User: The target is the cobalamin biosynthesis protein CbiX from an unclassified Streptomyces, possibly just one domain of it: MRLTLVAFASPDRAARPWLEPDYVADLLYGAARPEELVEHVSASCGPGHVIVGFHTRHAPTDTGVTAILTGLVERALSTRPELAAWSVPAKAL

The starting binder is a nanobody: QVQLQESGGGLVQAGGSLRLSCAASGSIPTIIVMGWYRQAPGKLRELVAAIIPGQPNKYADSVKGRFTISRDNAKNTVYLQMNSLKAEDTAVYYCNAIVLTDEFIKAYWGQGTQVTVSS

Predicted complex (target, then binder):
């Protein structure tokens, strides 16, 4: 399994909302497509941010895996009105 | 600001062990993830291990069971214990800290330490 981290954050400076890890993991599993080769998702949630750990079946030589998983995260966020403003920072990880 | 200083790399025979250290200084409370990456010549940098809050430590499958990441909170130091080393483990190893500042998530990197595994 190849390990990839993807982060996303709330733009809300004042509230710094906390998400539940199981909610995030379930959302990401529900958004995942078979060709994205996701084996395991884990989420670490803090004030206004989430760190996601992906284990995928990608080969060590496969390129663009971070971009694929960033797309998965963005797609998942777009399905929930309360998360639509959250985003993956361009240079986070 | 976070500064990271790696140490502990070197030359070792296959099957041997090394322990890498990464001392963190500066704005320690803003660090939310610490990890180790490696890059072999001509290859992409890959995530090897990470300490993520509230979760078991994470490992790439290529190192599971052989490498162990750990943290000494008193010293603000993260370690990578590397056992049963293989030629494929030869790379520059980089310490990484993921920092939350205001509304940005930013990665800080150490200078890297060379690990060379001879067969």
């Amino acid at each position: 399994m190849r390990l990839t981290l993807v982060a996303f954050a709330s733009p809300d400076r004042a509230a710094r909302p906390w998400l539940e890890p199981d909610y995030v993991a379930d959302l990401l599993y529900g958004a995942a497509r078979p060709e994205e080769l996701v084996e395991h998702v884990s989420a670490s949630c803090g004030p206004g941010h989430v760190i996601v750990g992906f284990h995928t079946r990608h080969a060590p030589t496969d390129t663009g895996v971070t971009a694929i998983l960033t797309g998965l995260v963005e797609r998942a966020l777009s399905t929930r009105p309360e998360l639509a403003a959250w985003s993956v920072p361009a240079k986070a990880l | 600001q976070v500064q990271l200083q790696e140490s502990g790399g070197g030359l070792v025979q296959a099957g041997g062990s090394l322990r890498l250290s990464c001392a963190a200084s500066g704005s320690i409370p803003t660090i939310i993830v610490m990890g180790w990456y490696r890059q072999a010549p001509g290859k992409l940098r890959e995530l090897v291990a990470a300490i993520i809050p509230g979760q078991p430590n994470k490992y790439a499958d290529s190192v599971k069971g052989r490498f162990t990441i750990s943290r000494d909170n008193a010293k603000n130091t993260v370690y990578l214990q590397m056992n049963s080393l293989k030629a494929e483990d030869t790379a520059v190893y980089y310490c990484n800290a993921i920092v939350l500042t205001d509304e940005f998530i930013k990665a800080y990197w150490g200078q890297g330490t060379q690990v060379t595994v001879s067969s």

Where do they meet?

Reply: Mostly along the target's strands. Binder Ile32 and Val33 in CDR1 rest against target Ile51, and framework Leu47 covers target Leu3 and Leu5. CDR2 hydrogen-bonds to target Ser42, Ala43, Ser44 and His55, while CDR3 reaches target residues including Ala9, His49 and Leu93. Numbering is sequential along each chain, not by an antibody scheme. All structures and binding outcomes here are computed predictions, and none comes from an experiment.

User: What does Ile98Leu/Lys106Asp in the binder's CDR3 do?

Reply: It is predicted to improve binding. Ile98 lies against target Leu93, whereas Leu98 only grazes target Ile51 and Ala92. Asp106 meets target Lys91, so replacing a positive charge with a negative one may help, though neither mutation is tested alone. Both are carried forward.

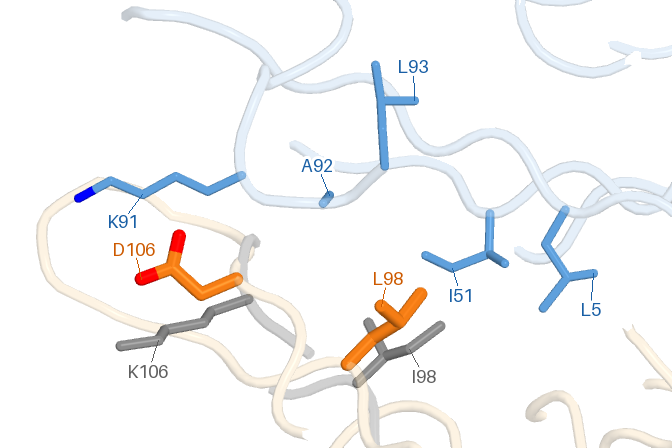
Ile98Leu/Lys106Asp near target Lys91, Ala92 and Leu93, with old side chains gray, new ones orange and target residues blue. The close-ups each come from a single predicted structure, whose polar contacts are dashed; only those that persist from model to model count as bonds in the text.

User: What about Ile32Thr/Pro53Gln, in CDR1 and CDR2?

Reply: This variant is predicted to impair binding relative to the best design so far. Thr32 still touches target Ile51 but loses His49, while Gln53 keeps the backbone hydrogen bond to target Ser44. A smaller, more polar residue at 32 may cover the strand less well, though Gln53 could share the cost.

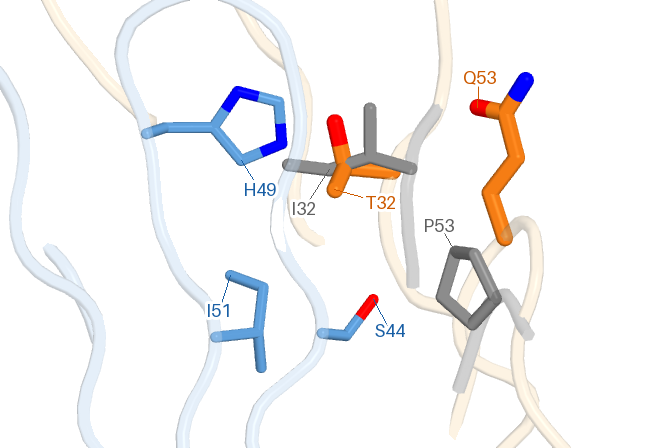
Ile32Thr/Pro53Gln with target Ser44, His49 and Ile51.

User: And Val33Phe/Ile52Tyr, in the same loops?

Reply: The pair is predicted to impair binding severely. Both positions keep contact with target Ile51, and Phe33 adds target Leu5 while Tyr52 adds target Ser44. However, binder Lys58 leaves target Leu3, and binder Tyr59 loses its backbone hydrogen bond to target His55. The bulky rings may push the neighboring interface out of place.

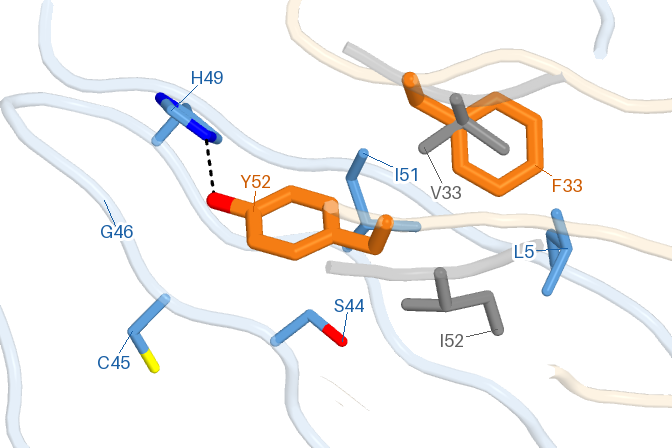
Val33Phe/Ile52Tyr with target Leu5, Ser44 and Ile51.

User: How does Pro53Arg/Phe104Ile fare?

Reply: It is predicted to impair binding strongly. Arg53 preserves the backbone bond to target Ser44. In CDR3, Phe104 rests on target Ala9, but Ile104 finds no lasting partner, and neighboring Ile105 loses target His49. CDR3 may sit differently, but these changes do not establish which mutation is responsible.

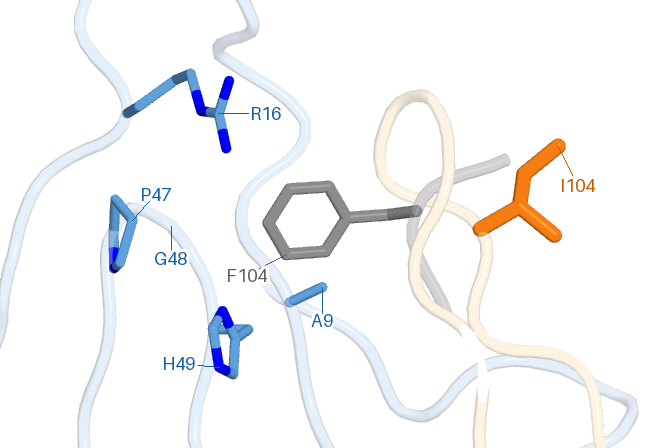
Phe104Ile with target Ala9, Arg16 and His49.

User: What happens with Ile32Leu?

Reply: Predicted binding is essentially unchanged. Leucine, equally large and hydrophobic, touches target His49 and Ile51 as isoleucine does. CDR2 loses hydrogen bonds to target Ala43 and Ser44 and regains one to Ser42. The best design so far keeps Ile32.

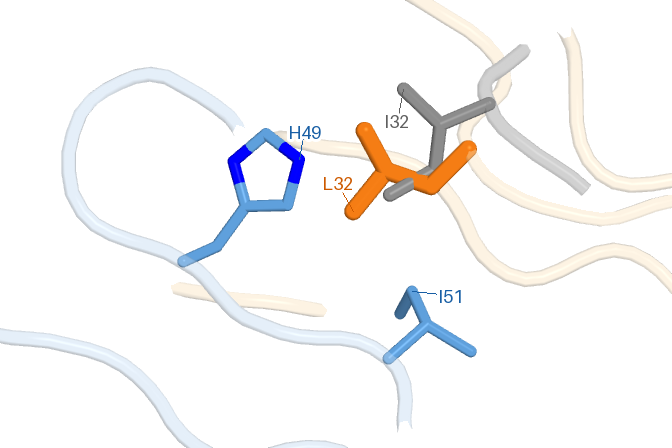
Ile32Leu beside target His49 and Ile51.

User: And Lys58Leu in CDR2?

Reply: This mutation is predicted to improve binding, and it is kept. Both side chains lie against target Leu3, but leucine does so without bringing a charge to a hydrophobic patch, which plausibly explains the gain. Binder Ile52 also picks up target Ser44, and binder Leu100 reaches target Arg13, although hydrogen bonds to target Ala43, Ser44 and Arg13 disappear.

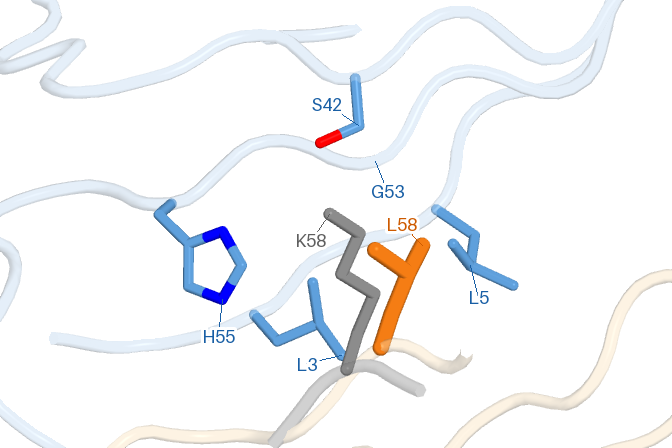
Lys58Leu with target Leu3, Leu5 and Ser42.

User: What does Phe104Glu do?

Reply: It leaves predicted binding about the same. Phe104 touches target Ala9, Ser87 and Pro89 at this stage, and glutamate makes no steady contact. Those ring contacts therefore seem dispensable, so their loss alone is a poor explanation for the Pro53Arg/Phe104Ile result. Phe104 stays.

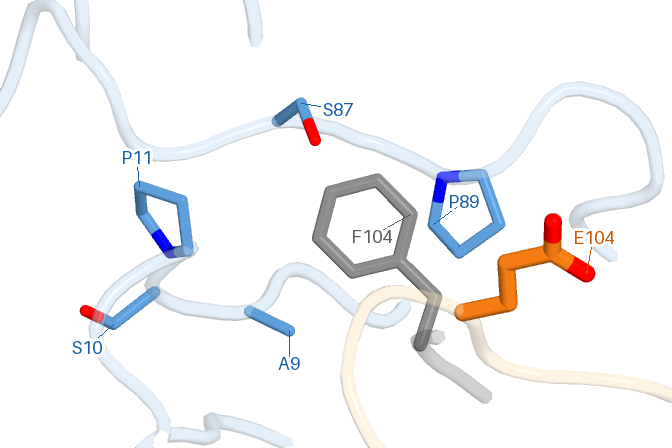
Phe104Glu with target Ala9, Ser87 and Pro89.

User: What about Met34Val/Leu100Phe, in CDR1 and CDR3?

Reply: Together they are predicted to improve binding. Neither residue at 34 makes a sustained contact with the target. Leu100 touches target Arg13 and His49, while Phe100 spreads across Ala9, Gly48 and His49, and the CDR2 hydrogen bonds to target Ala43 and Ser44 return. A flat ring may suit the surface beside a glycine, though Val34 could contribute from within the nanobody. Both join the best design so far.

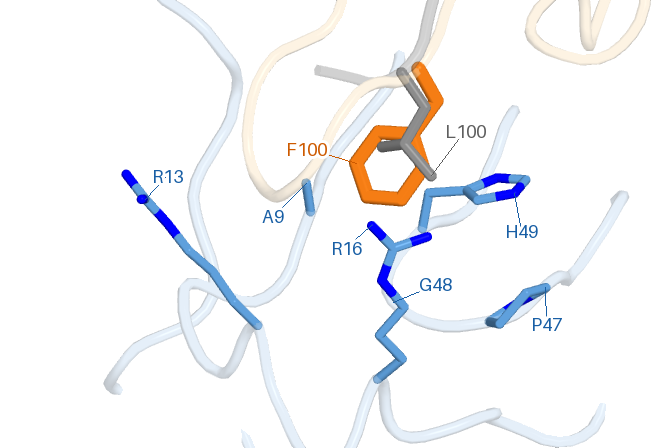
Leu100Phe with target Ala9, Gly48 and His49.

User: And Pro53His/Tyr59Gln, both in CDR2?

Reply: This variant is predicted to impair binding sharply. His53 loses the backbone bond to target Ser44, although Gln59 retains the one to target His55. Binder Gln55 also lets go of target Ala43, and binder Leu58 of target Ser42. That suggests CDR2 loosens along this strand, through either mutation or both.

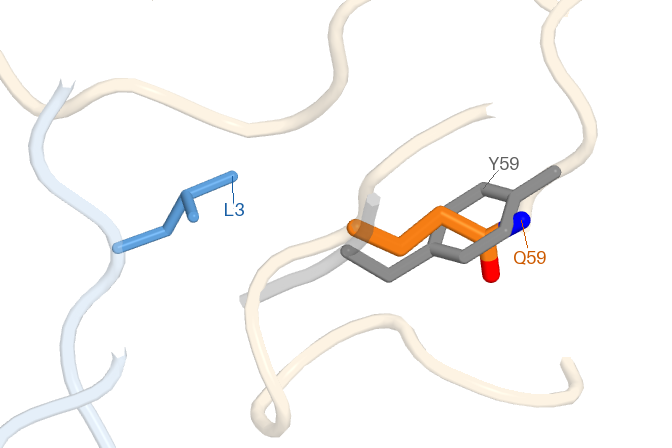
Tyr59Gln with target Leu3.

User: How does Phe100Gln do?

Reply: It is predicted to impair binding greatly. Glutamine hydrogen-bonds to target His49 and the backbone of target Pro47, but gives up the ring's packing across Ala9, Gly48 and His49. As the only mutation, it points to hydrophobic coverage mattering more here than hydrogen bonds, which must compete with water.

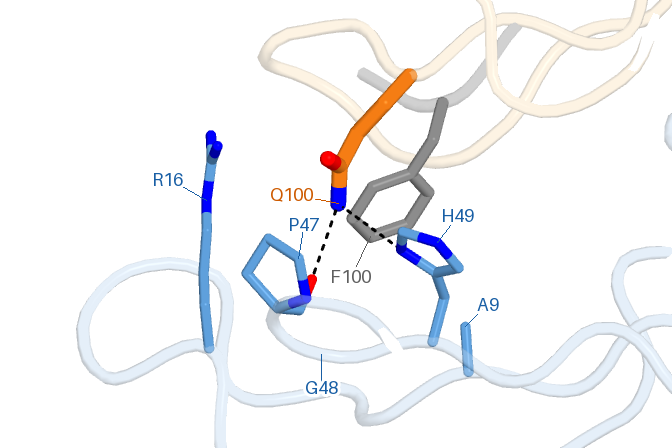
Phe100Gln with target Ala9, Pro47, Gly48 and His49.

User: What about Leu58Ile/Leu98Ile?

Reply: These swaps are predicted to impair binding substantially. Ile58 keeps target Leu3 but loses Ser42, and Ile98 lacks the contact Leu98 now makes with target Leu93. Binder Tyr59 also loses its bond to target His55. Isoleucine branches closer to the backbone than leucine, so shape may matter even when hydrophobicity is conserved, though the two effects cannot be separated.

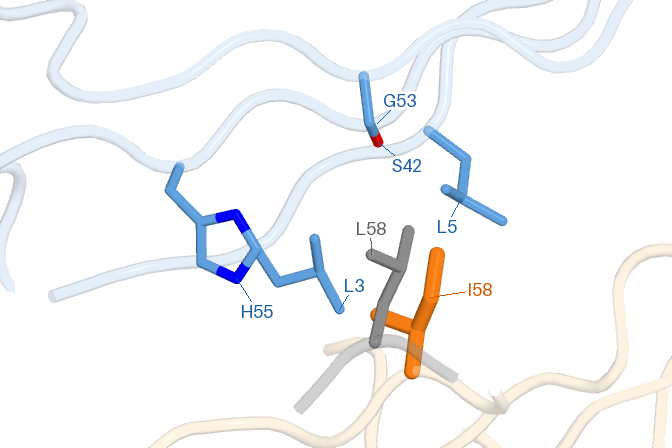
Leu58Ile with target Leu3, Ser42 and His55.

User: And Pro53Arg/Val99Thr?

Reply: This combination is predicted to improve binding, and both mutations are retained. Arg53 keeps the backbone bond to target Ser44 and reaches target Trp18, whose ring can suit arginine's flat, charged end. Position 99 in CDR3 has no steady target contact before or after. The tryptophan contact is a plausible cause, but Arg53 is never tested alone, and its poor showing alongside Ile104 suggests that context matters.

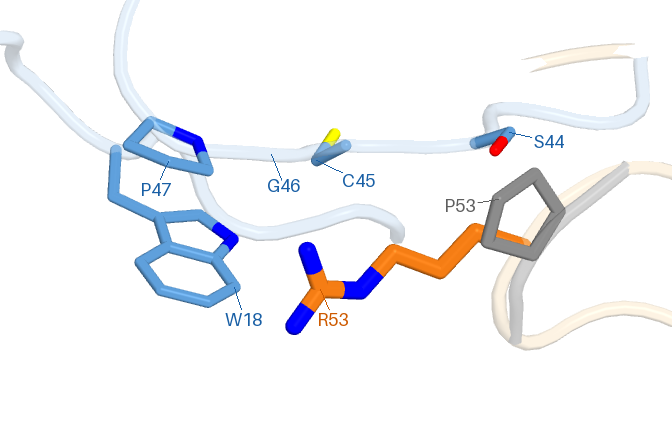
Pro53Arg with target Trp18 and Ser44.

User: What does Leu98Glu/Phe100Met do?

Reply: It is predicted to impair binding markedly. Glu98 trades contact with target Leu93 for a salt bridge to target Lys91, and Met100 keeps target His49 but loses Gly48. Binder Glu103 also loses its salt bridge to target Arg13. The new charge pair apparently cannot make up for the lost contacts.

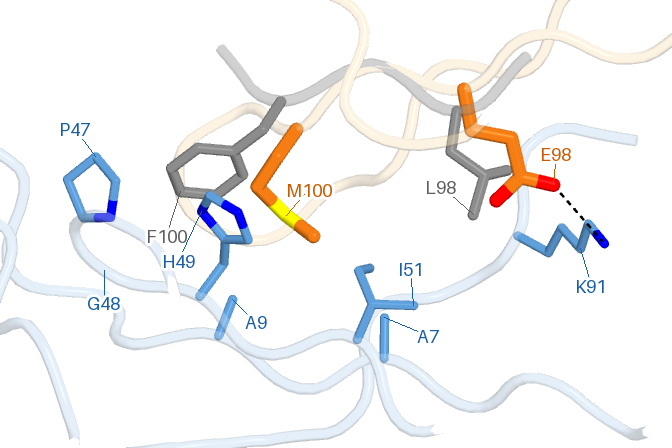
Leu98Glu/Phe100Met with target Gly48, His49 and Lys91.

User: How about Ile32Arg/Glu103Met?

Reply: The variant is predicted to impair binding heavily. Arg32 touches target His49 but no longer Ile51. Glu103 lies against target Pro11 and pairs with Arg13, whereas Met103 merely brushes Arg13. CDR2 also loses its hydrogen bonds to target Ala43 and Ser44. A long, charged residue at 32 may disturb the fit along the strands, though Met103 may contribute.

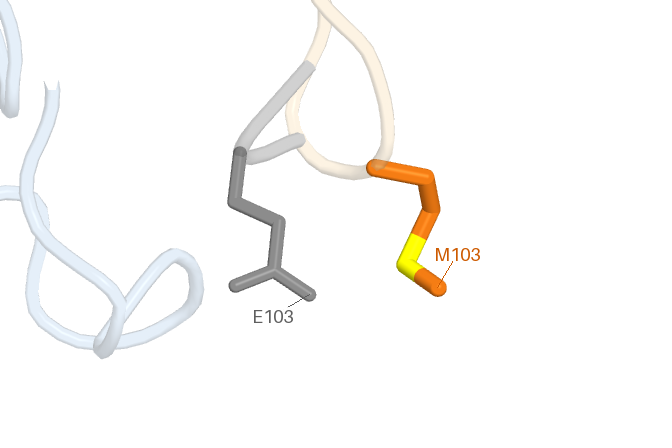
Glu103Met, with the old binder laid onto the new pose and no target residue close enough to be drawn.

User: And Leu58His?

Reply: It is predicted to impair binding severely. Leu58 sits against target Leu3 and Ser42, but with histidine the complex cannot be modelled confidently, so its contacts are unknown. A rigid, polar ring may be a poor match for this patch, consistent with leucine outperforming lysine here.

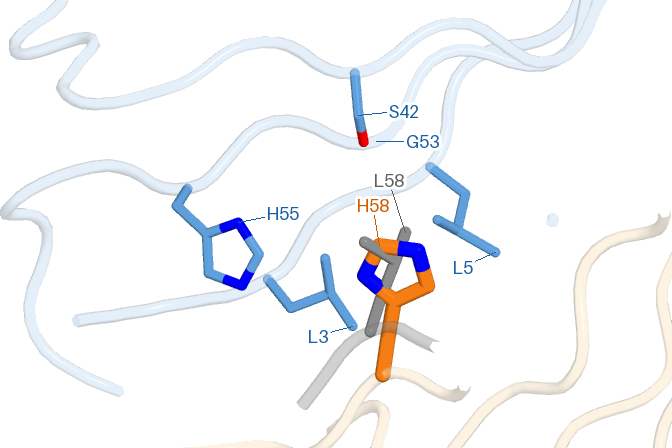
Leu58His with target Leu3, Leu5 and Ser42.

User: What does Ile32Leu do in the present background?

Reply: This time it is predicted to impair binding. Leucine still touches target His49 and Ile51, so the contacts do not explain the drop. A swap that is neutral in one design need not stay neutral after other positions change, and Ile32 remains.

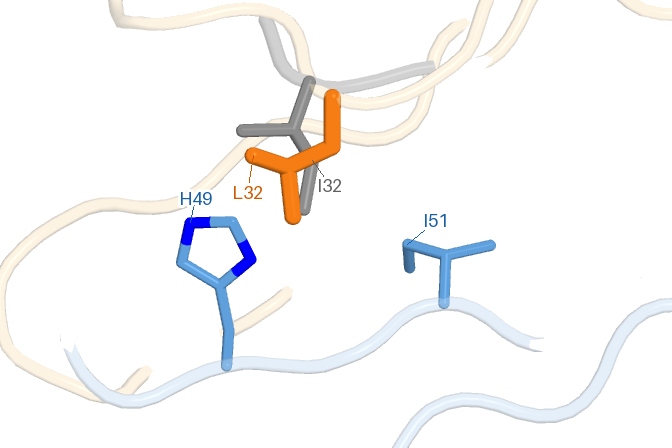
Ile32Leu with target His49 and Ile51.

User: What about Phe104Tyr?

Reply: Predicted binding hardly changes. Either ring only skims target Arg13 in this design, so the added hydroxyl seems to have little to engage. Phe104 is retained.

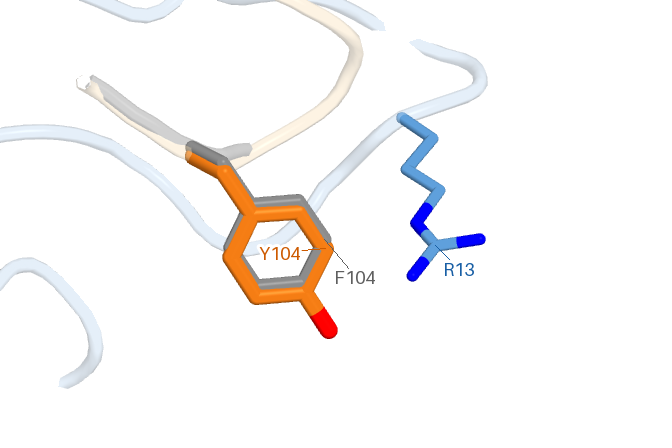
Phe104Tyr near target Arg13.

User: And Leu98Val/Glu103Gly?

Reply: The pair has no appreciable effect on predicted binding, and neither mutation is adopted. Val98 maintains the contact with target Leu93. Gly103 gives up target Pro11 and the Arg13 salt bridge, only grazing Ala9 and Ser10, while binder Ile105 gains target Ala9. The salt bridge thus appears dispensable, which makes Arg32 the likelier problem in Ile32Arg/Glu103Met.

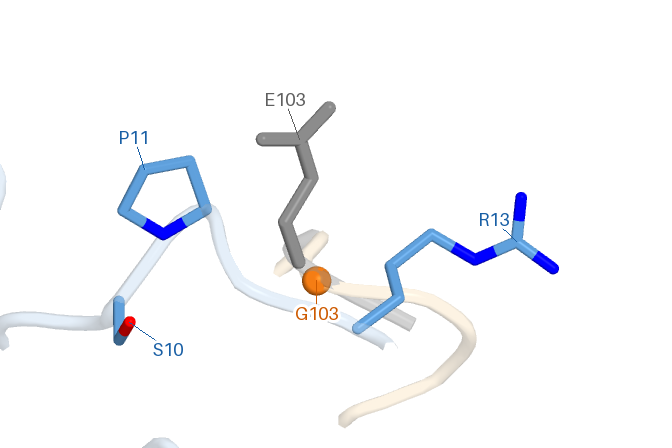
Leu98Val/Glu103Gly's change at position 103, with target Ser10, Pro11 and Arg13.

User: Which design is best overall?

Reply: The one carrying Met34Val/Pro53Arg/Lys58Leu/Ile98Leu/Val99Thr/Leu100Phe/Lys106Asp. It is predicted to bind far better than the starting nanobody, and its interface is modelled with confidence.

Its sequence is: QVQLQESGGGLVQAGGSLRLSCAASGSIPTIIVVGWYRQAPGKLRELVAAIIRGQPNLYADSVKGRFTISRDNAKNTVYLQMNSLKAEDTAVYYCNALTFTDEFIDAYWGQGTQVTVSS

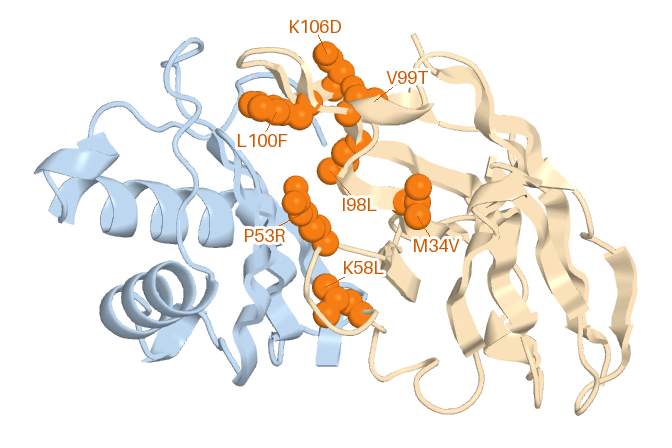
The whole final complex, with the target pale blue, the binder pale orange and side chains that differ from the start as orange spheres.

User: What does this target want from a binder?

Reply: The predictions favor well-fitted hydrophobic side chains over the target's strands. Single mutations give the clearest support to binder Leu58 against target Leu3 and Ser42, binder Phe100 across target Gly48 and His49, and binder Ile32 over target His49 and Ile51. Binder Val33 on target Ile51 and Leu47 on target Leu3 and Leu5 extend that surface, and leucine or valine at 98 can cover target Leu93.

Around it, the favored design hydrogen-bonds through binder Arg53, Gln55, Tyr59 and Asp61 to target Ser44, Ala43, His55 and Met1, respectively, with Arg53 also resting on target Trp18. Acidic binder residues Asp102 and Glu103 pair with target Arg16 and Arg13, although Glu103 appears replaceable and position 104 tolerates glutamate or tyrosine.

The predictions argue against polar or charged residues at binder positions 58 and 100 and, on the evidence of paired mutations, at 32 and 98. They also disfavor aromatic rings at 33 and 52 together, and isoleucine at 58 and 98 together. In these models, a new hydrogen bond or salt bridge does not repay the loss of close hydrophobic packing.